Q: An arginine sits among the strands of this site, offering both a positive charge and a long stem to pack against. It belongs to the target, a DUF3168 domain-containing protein from Thalassospira.

Target: MSSLDLQKAIVTLLDGVLSCPVYDDVPDDAQYPYVVVDADLVSNSRALDQYRETVMVYLSIWSDYAGRKEVKQIADTIRTATENTRPAMDSGVCENLRFERVTTSKDVDGTTYTGRVTLRAIIRP

Starting minibinder, 67 residues: GRYTISREEFDELYEALKGSPFRIMLAEALASGEMTEDQAYDLMQREVNRAPPYRRELRRLRRRRAQ

Predicted structure:
């Protein structure tokens, strides 16, 4: 399944550059900071061609550092690692991965800082 | 427990979370067409079930309705 292979490739890439854990299933005892792969979606109905798909990947950054420094540093590391790259997939080909956008801020609890990162991938399944 | 949110609860959470990074991400993804409303519902439900701040917001909304 190509979306699962893409998720694995992104986790492998980020594990290689981040000093915090990357999860898809957050353990009950997880300690901040960490990054979560929240979802991957085959985006929009506009197909590039019959052989390629656009996949949006949504990540979240979680931090309890008092201020925006940690969440912004993690976001910056993700951006550098994902902007215009081609991570290896077990099956299929990621032709391009890029950093689409990020929002970082104190979250609704008034104490946790989060970032929501959107990546865009073009894959050949 | 596992929470299942209604359409009305999604709408209320969507407004209550205004300004959060999650809400901003959903708004941008919906406006651009990269995400459908059904996909946004699924993400909100996941967040409520895995993130204490969002679970707390749902419980607050439900408590208010019960009164």
């Amino acid at each position: 399944m190509s979306s699962l292979d893409l998720q694995k490739a992104i986790v492998t890439l980020l594990d290689g550059v981040l000093s915090c854990p990357v999860y898809d299933d957050v353990p009950d005892d997880a300690q901040y900071p960490y990054v979560v792969v929240d979802a991957d979606l085959v985006s929009n109905s506009r197909a590039l061609d019959q052989y390629r798909e656009t996949v949006m990947v949504y990540l979240s950054i979680w931090s309890d550092y008092a201020g925006r420094k940690e969440v912004k540093q993690i976001a910056d590391t993700i951006r550098t690692a994902t902007e215009n790259t081609r991570p290896a997939m077990d099956s299929g080909v990621c032709e391009n991965l890029r950093f689409e956008r990020v929002t970082t801020s104190k979250d609704v609890d008034g104490t946790t800082y989060t970032g929501r990162v959107t990546l865009r991938a073009i894959i050949r399944p | 427990g596992r929470y299942t949110i209604s359409r009305e609860e999604f709408d209320e959470l969507y407004e209550a979370l205004k300004g959060s990074p999650f809400r901003i991400m959903l708004a941008e993804a919906l406006a651009s067409g990269e995400m459908t409303e059904d996909q946004a519902y699924d993400l909100m439900q996941r967040e409520v079930n895995r993130a204490p701040p969002y679970r707390r917001e749902l419980r607050r909304l439900r408590r208010r309705r019960a009164q």

How certain are the effects of substitutions in this binder?

A: Structures and outcomes alike are model predictions, plausible but unconfirmed by measurement. Each step is compared with the parent sequence, the best design so far.

Q: Binder L17, in helix 1, packs against target V108. Is L17Q predicted to be better, worse or tied?

A: Much worse, with no reliable binding pose. A polar amide probably cannot replace leucine's hydrophobic contact with the valine.

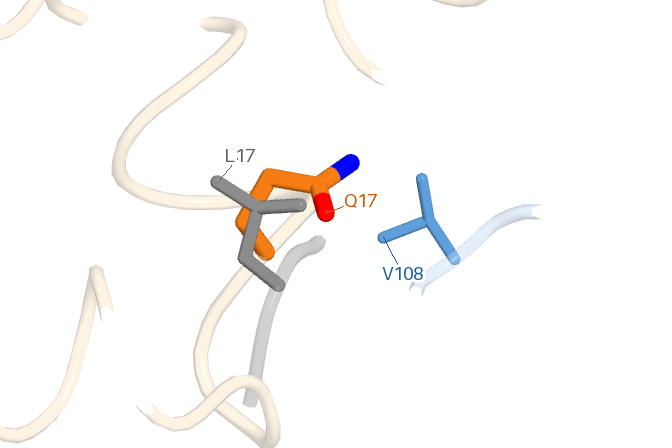
L17Q near target V108, with the old side chain gray, the new one orange and target residues blue. Dashes in these pictures mark polar contacts in a single prediction; some don't hold up in repeat predictions, and the text doesn't count them.

Q: Binder R50, in helix 3, forms a salt bridge with target D38. Does R50E raise predicted binding?

A: It doesn't; binding is flat, and the parent stays. E50 lies near the like-charged target D25, but binder R46 picks up a bridge to D38, perhaps compensating.

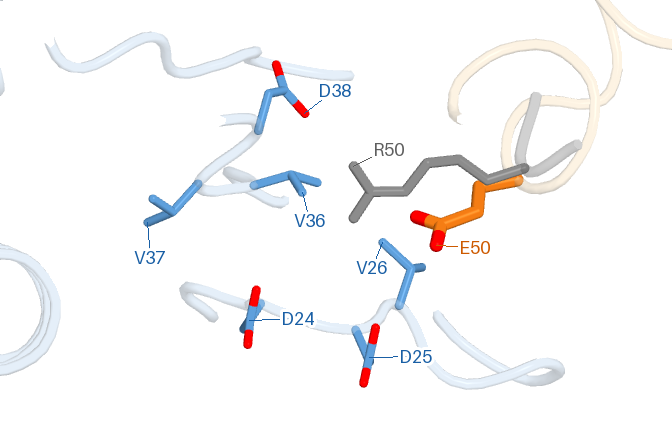
R50E with target D25, V36 and D38.

Q: Binder E9, in helix 1, has no steady contact, and L43, in helix 3, grazes target D38 and A39. Would E9D/L43F hurt the modelled grip?

A: No, it would improve it, and both substitutions carry forward. D9 stays off the interface, while F43 packs against target D38, A39 and Y58. The larger ring plausibly fills spare room, though neither substitution is assessed alone.

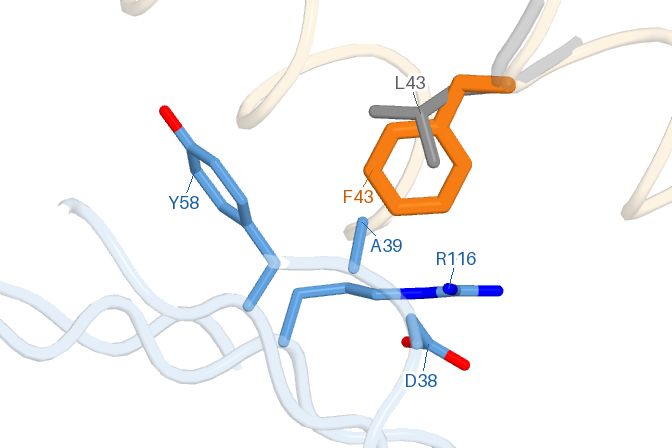
L43F with target D38, A39 and Y58.

Q: Binder S20, in a loop, only brushes target D107 and V108. How does S20T rank: better, worse or tied?

A: Better in the prediction, so it joins the parent sequence. T20 packs against both residues, its added methyl probably closing a small gap.

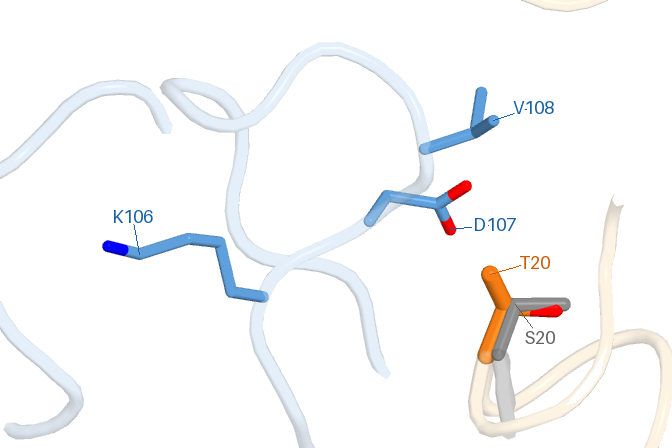
S20T with target D107 and V108.

Q: Binder P53, in helix 4, rests against target D109. Does P53S strengthen predicted binding?

A: It doesn't; it lowers it. Serine still touches D109, but binder A51 loses contact with target W62 while R50 gains it. Proline's rigidity may help position this stretch.

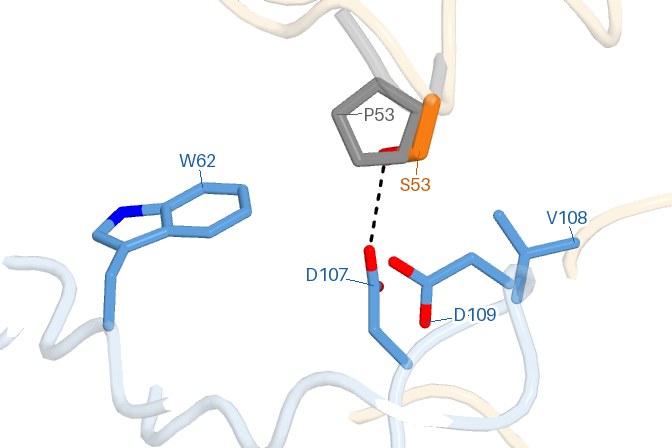
P53S with target W62 and D109.

Q: Binder P21, in helix 2, packs against target T103, T104, S105 and R116. Binder R50 touches target V26 and V36 and bridges to D38, close to the positive R116. Would P21Q/R50G weaken the computed grip?

A: Yes, severely; the model cannot place the binder confidently. Since R50E was tolerated, losing proline's compact fit is a reasonable suspect, but glycine could also destabilize helix 3.

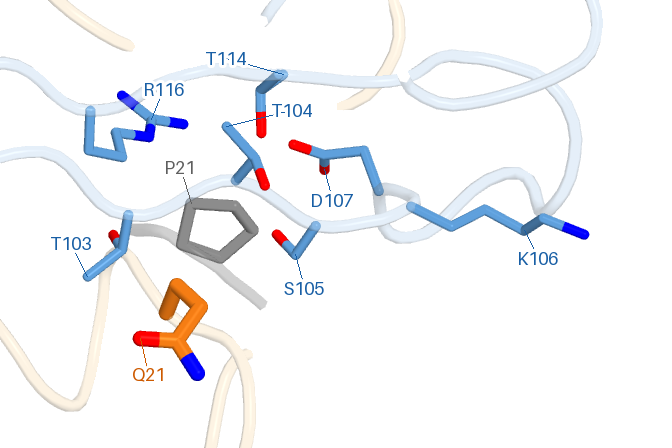
P21Q with target T103, S105 and R116.

Q: Binder F22, in helix 2, lies against target R116. Is F22L better, worse or a tie?

A: Better, as modelled, and it is kept. Leucine retains the R116 contact, while binder R46 gains a salt bridge to target D40 and P53 reaches target W62, though a few other contacts drop away. A smaller hydrophobic side chain may let the surfaces settle together.

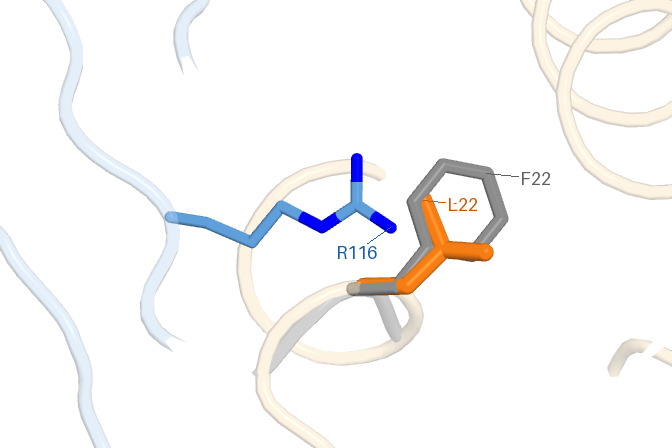
F22L with target R116.

Q: In helix 2, binder L22 touches target R116, and E28 pairs with target R101. Does L22P/E28W increase predicted binding?

A: It doesn't; it lowers it sharply, leaving no dependable pose. Proline may distort the helix, and tryptophan replaces a complementary charge with bulk. Either could be responsible.

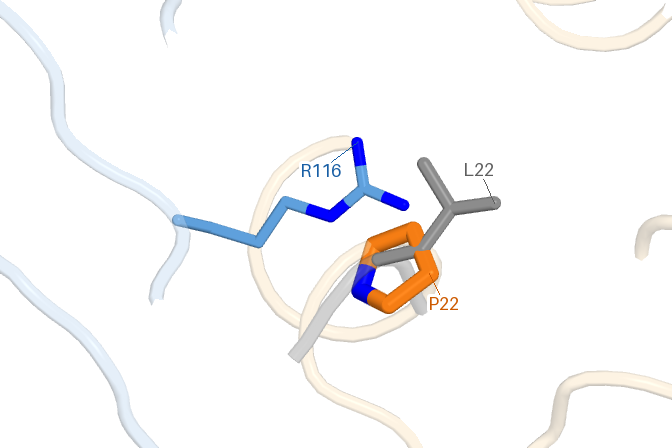
L22P with target R116.

Q: Binder E34, in a loop, packs against target M56, hydrogen-bonds to Y58 and bridges to R101. The binder's R46, in helix 3, pairs with target D38 and D40. Would E34I/R46K hurt predicted binding?

A: Yes, it would weaken it. K46 keeps both bridges. I34 retains M56 and makes a backbone hydrogen bond to target N44, but loses glutamate's polar contacts, a possible cause. Binder Y54 also loses its hydrogen bond to target R116.

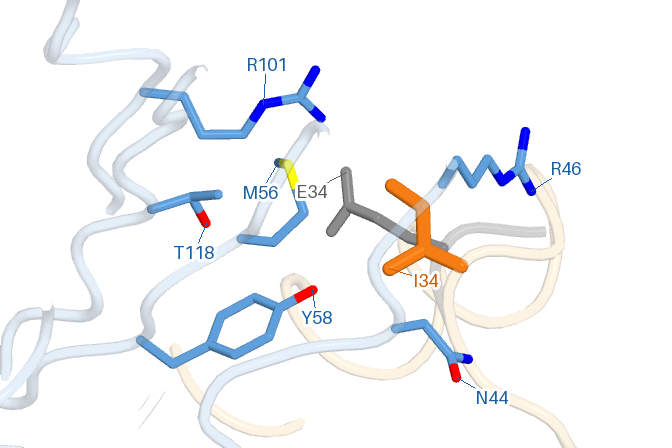
E34I with target N44, M56, Y58 and R101.

Q: Take binder E34 again, with its links to target M56, Y58 and R101. Is E34D computed to be better, worse or tied?

A: Tied, so E34 stays. Aspartate keeps M56 and trades the Y58 and R101 links for a bridge to target R120, despite the like-charged E100 nearby. An acid here can apparently use either arginine.

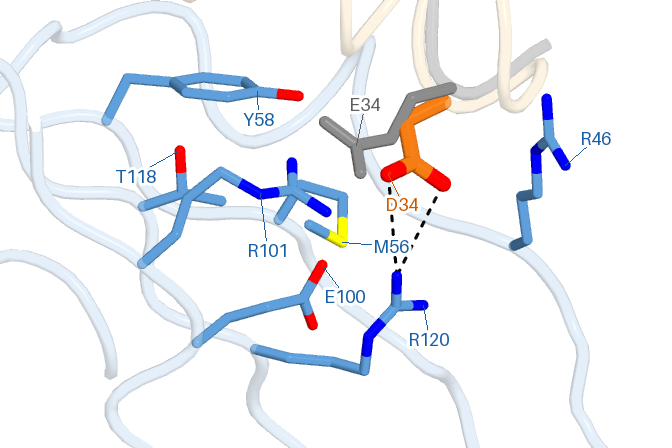
E34D with target M56, E100, R101 and R120.

Q: Does R46N, at the binder arginine bridging target D38 and D40, raise expected binding?

A: It doesn't; binding is level, and the parent stands. N46 has no steady target contact, so these bridges seem dispensable, perhaps because water competes for the charges.

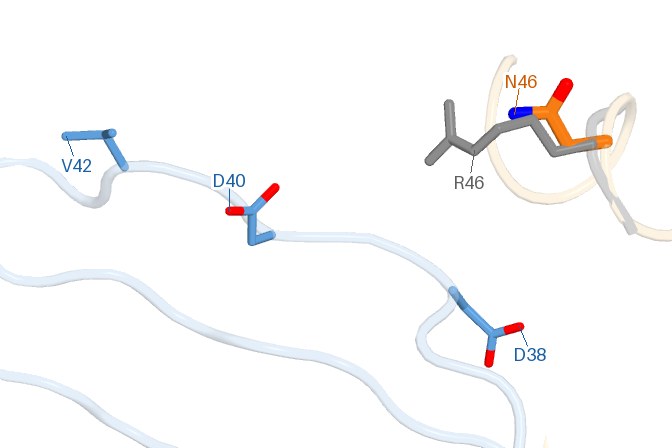
R46N with target D38 and D40.

Q: Binder M25, in helix 2, packs against target Y58 and R116, and the backbone of loop residue G33 hydrogen-bonds to the target's R46. Would M25Q/G33Y loosen the modelled grip?

A: No, it should hold steady, and the parent is unchanged. Q25 keeps the packing and adds hydrogen bonds to target R116 and the V117 backbone. Y33 makes no lasting contact, and binder Y54 loses its R116 bond. Gains and losses may cancel.

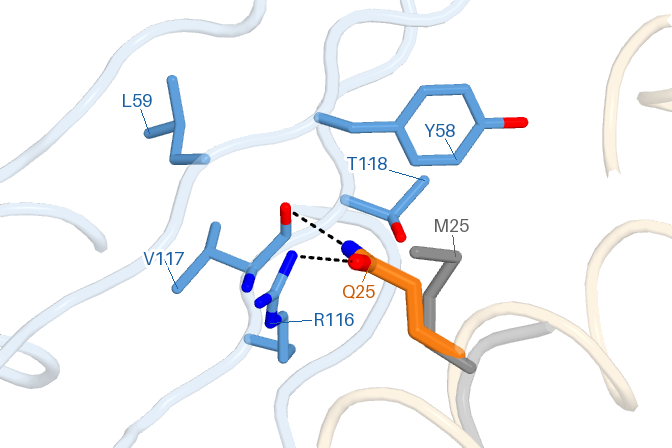
M25Q with target Y58, R116 and V117.

Q: Binder M35, in that same loop, leans on target Y58. What is the prediction for M35R: better, worse or tie?

A: Far worse, with no trustworthy pose. A long, charged side chain probably fits poorly where methionine provides nonpolar packing.

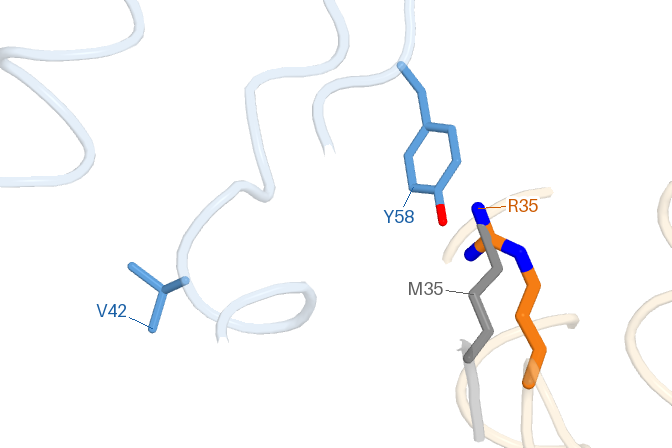
M35R with target V42 and Y58.

Q: Binder E47, in helix 3, bridges to target R116 but sits near the like-charged D38. Does E47Q improve predicted binding?

A: It doesn't; binding is about the same, so E47 remains. Q47 hydrogen-bonds to both residues, while binder R46 loses its bridges. Removing the charge likely gives up attraction and repulsion together.

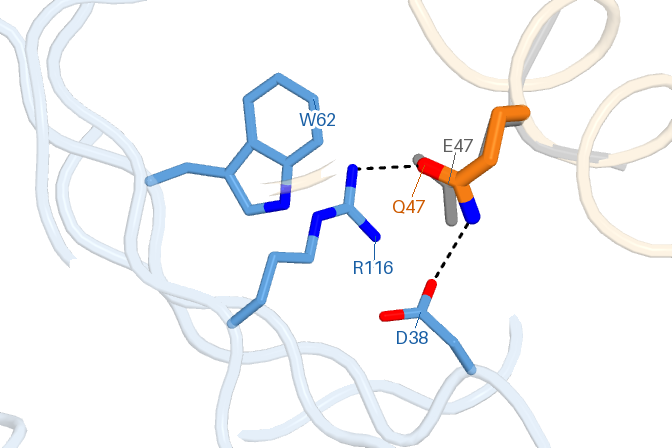
E47Q with target D38 and R116.

Q: Binder P21 sits against target T103 through S105 and R116, and E47 lies between target D38 and R116. Would P21F/E47T hurt the computed grip?

A: Yes, badly; no convincing pose emerges. The tolerance of E47Q points toward phenylalanine crowding the target's strands, although threonine is shorter than glutamine, suits helices less and could contribute.

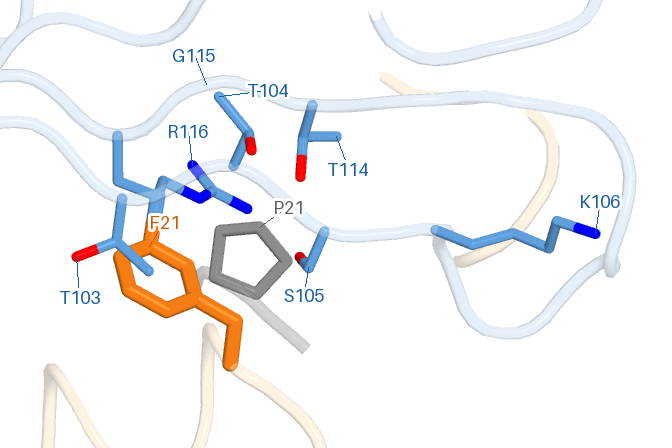
P21F with target T103, S105 and R116.

Q: Binder A16, in helix 1, just skims target V108. Is A16K modelled as better, worse or tied?

A: Tied, and it is not kept. Lysine packs against V108, presumably through its hydrocarbon stem, but the extra contact brings no evident benefit.

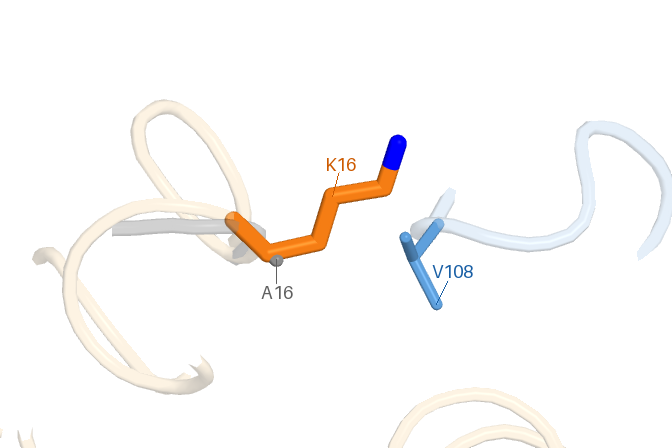
A16K with target V108.

Q: Does M35L, at the binder methionine touching target Y58, raise predicted binding?

A: It doesn't; binding is flat, and M35 stays. Leucine preserves the Y58 contact. Taken with M35R, this suggests that hydrophobic character matters more than methionine's exact shape.

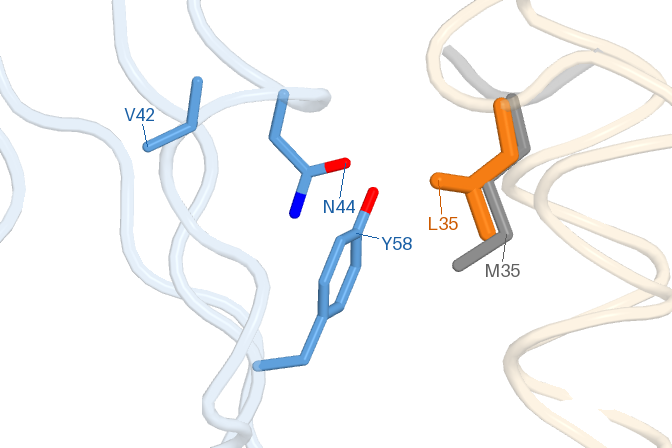
M35L with target V42, N44 and Y58.

Q: Would R46K alone, at the binder's link to target D38 and D40, weaken the expected grip?

A: No, it should hold, and the parent stands. K46 only grazes D38, which again suggests the bridges are optional. This also makes E34I the likelier cause of the decline with E34I/R46K.

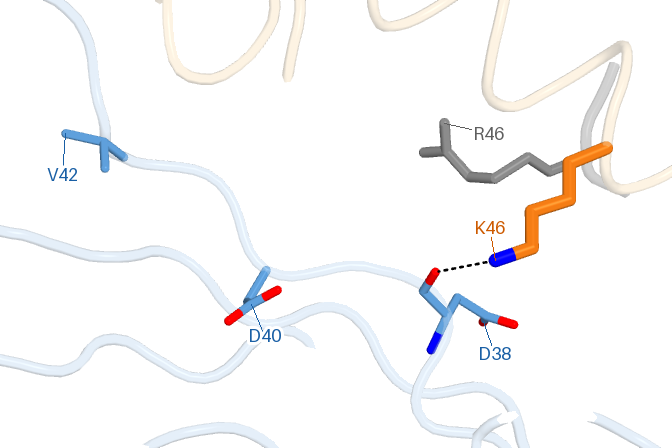
R46K with target D38 and D40.

Q: Which design comes out best overall?

A: The one carrying E9D/S20T/F22L/L43F. It is predicted to be far better than the start, with a confidently modelled interface.

Final sequence: GRYTISREDFDELYEALKGTPLRIMLAEALASGEMTEDQAYDFMQREVNRAPPYRRELRRLRRRRAQ

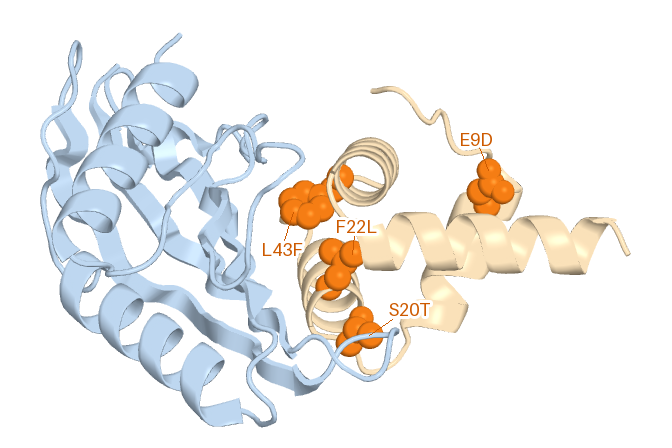
The final complex, with the target pale blue, the binder pale orange and side chains that differ from the start as orange spheres.

Q: What does this target want from a binder?

A: The predictions favor close, largely nonpolar packing in three places. At target V108, they favor leucine at binder position 17 and threonine at 20. Around target R116 and the neighboring T103 to S105, they favor a compact proline at 21 and leucine over phenylalanine at 22. At target Y58, they favor methionine or leucine at 35 and probably phenylalanine at 43.

An acid at binder position 34, within reach of target R101 or R120, also appears useful, as does proline at 53. The charges at binder positions 46, 47 and 50 can each be changed with little predicted effect.

The predictions argue against glutamine at 17, arginine at 35, serine at 53 and probably isoleucine at 34. They also discourage large side chains at 21, and proline at 22 or tryptophan at 28, although that evidence comes only from paired substitutions.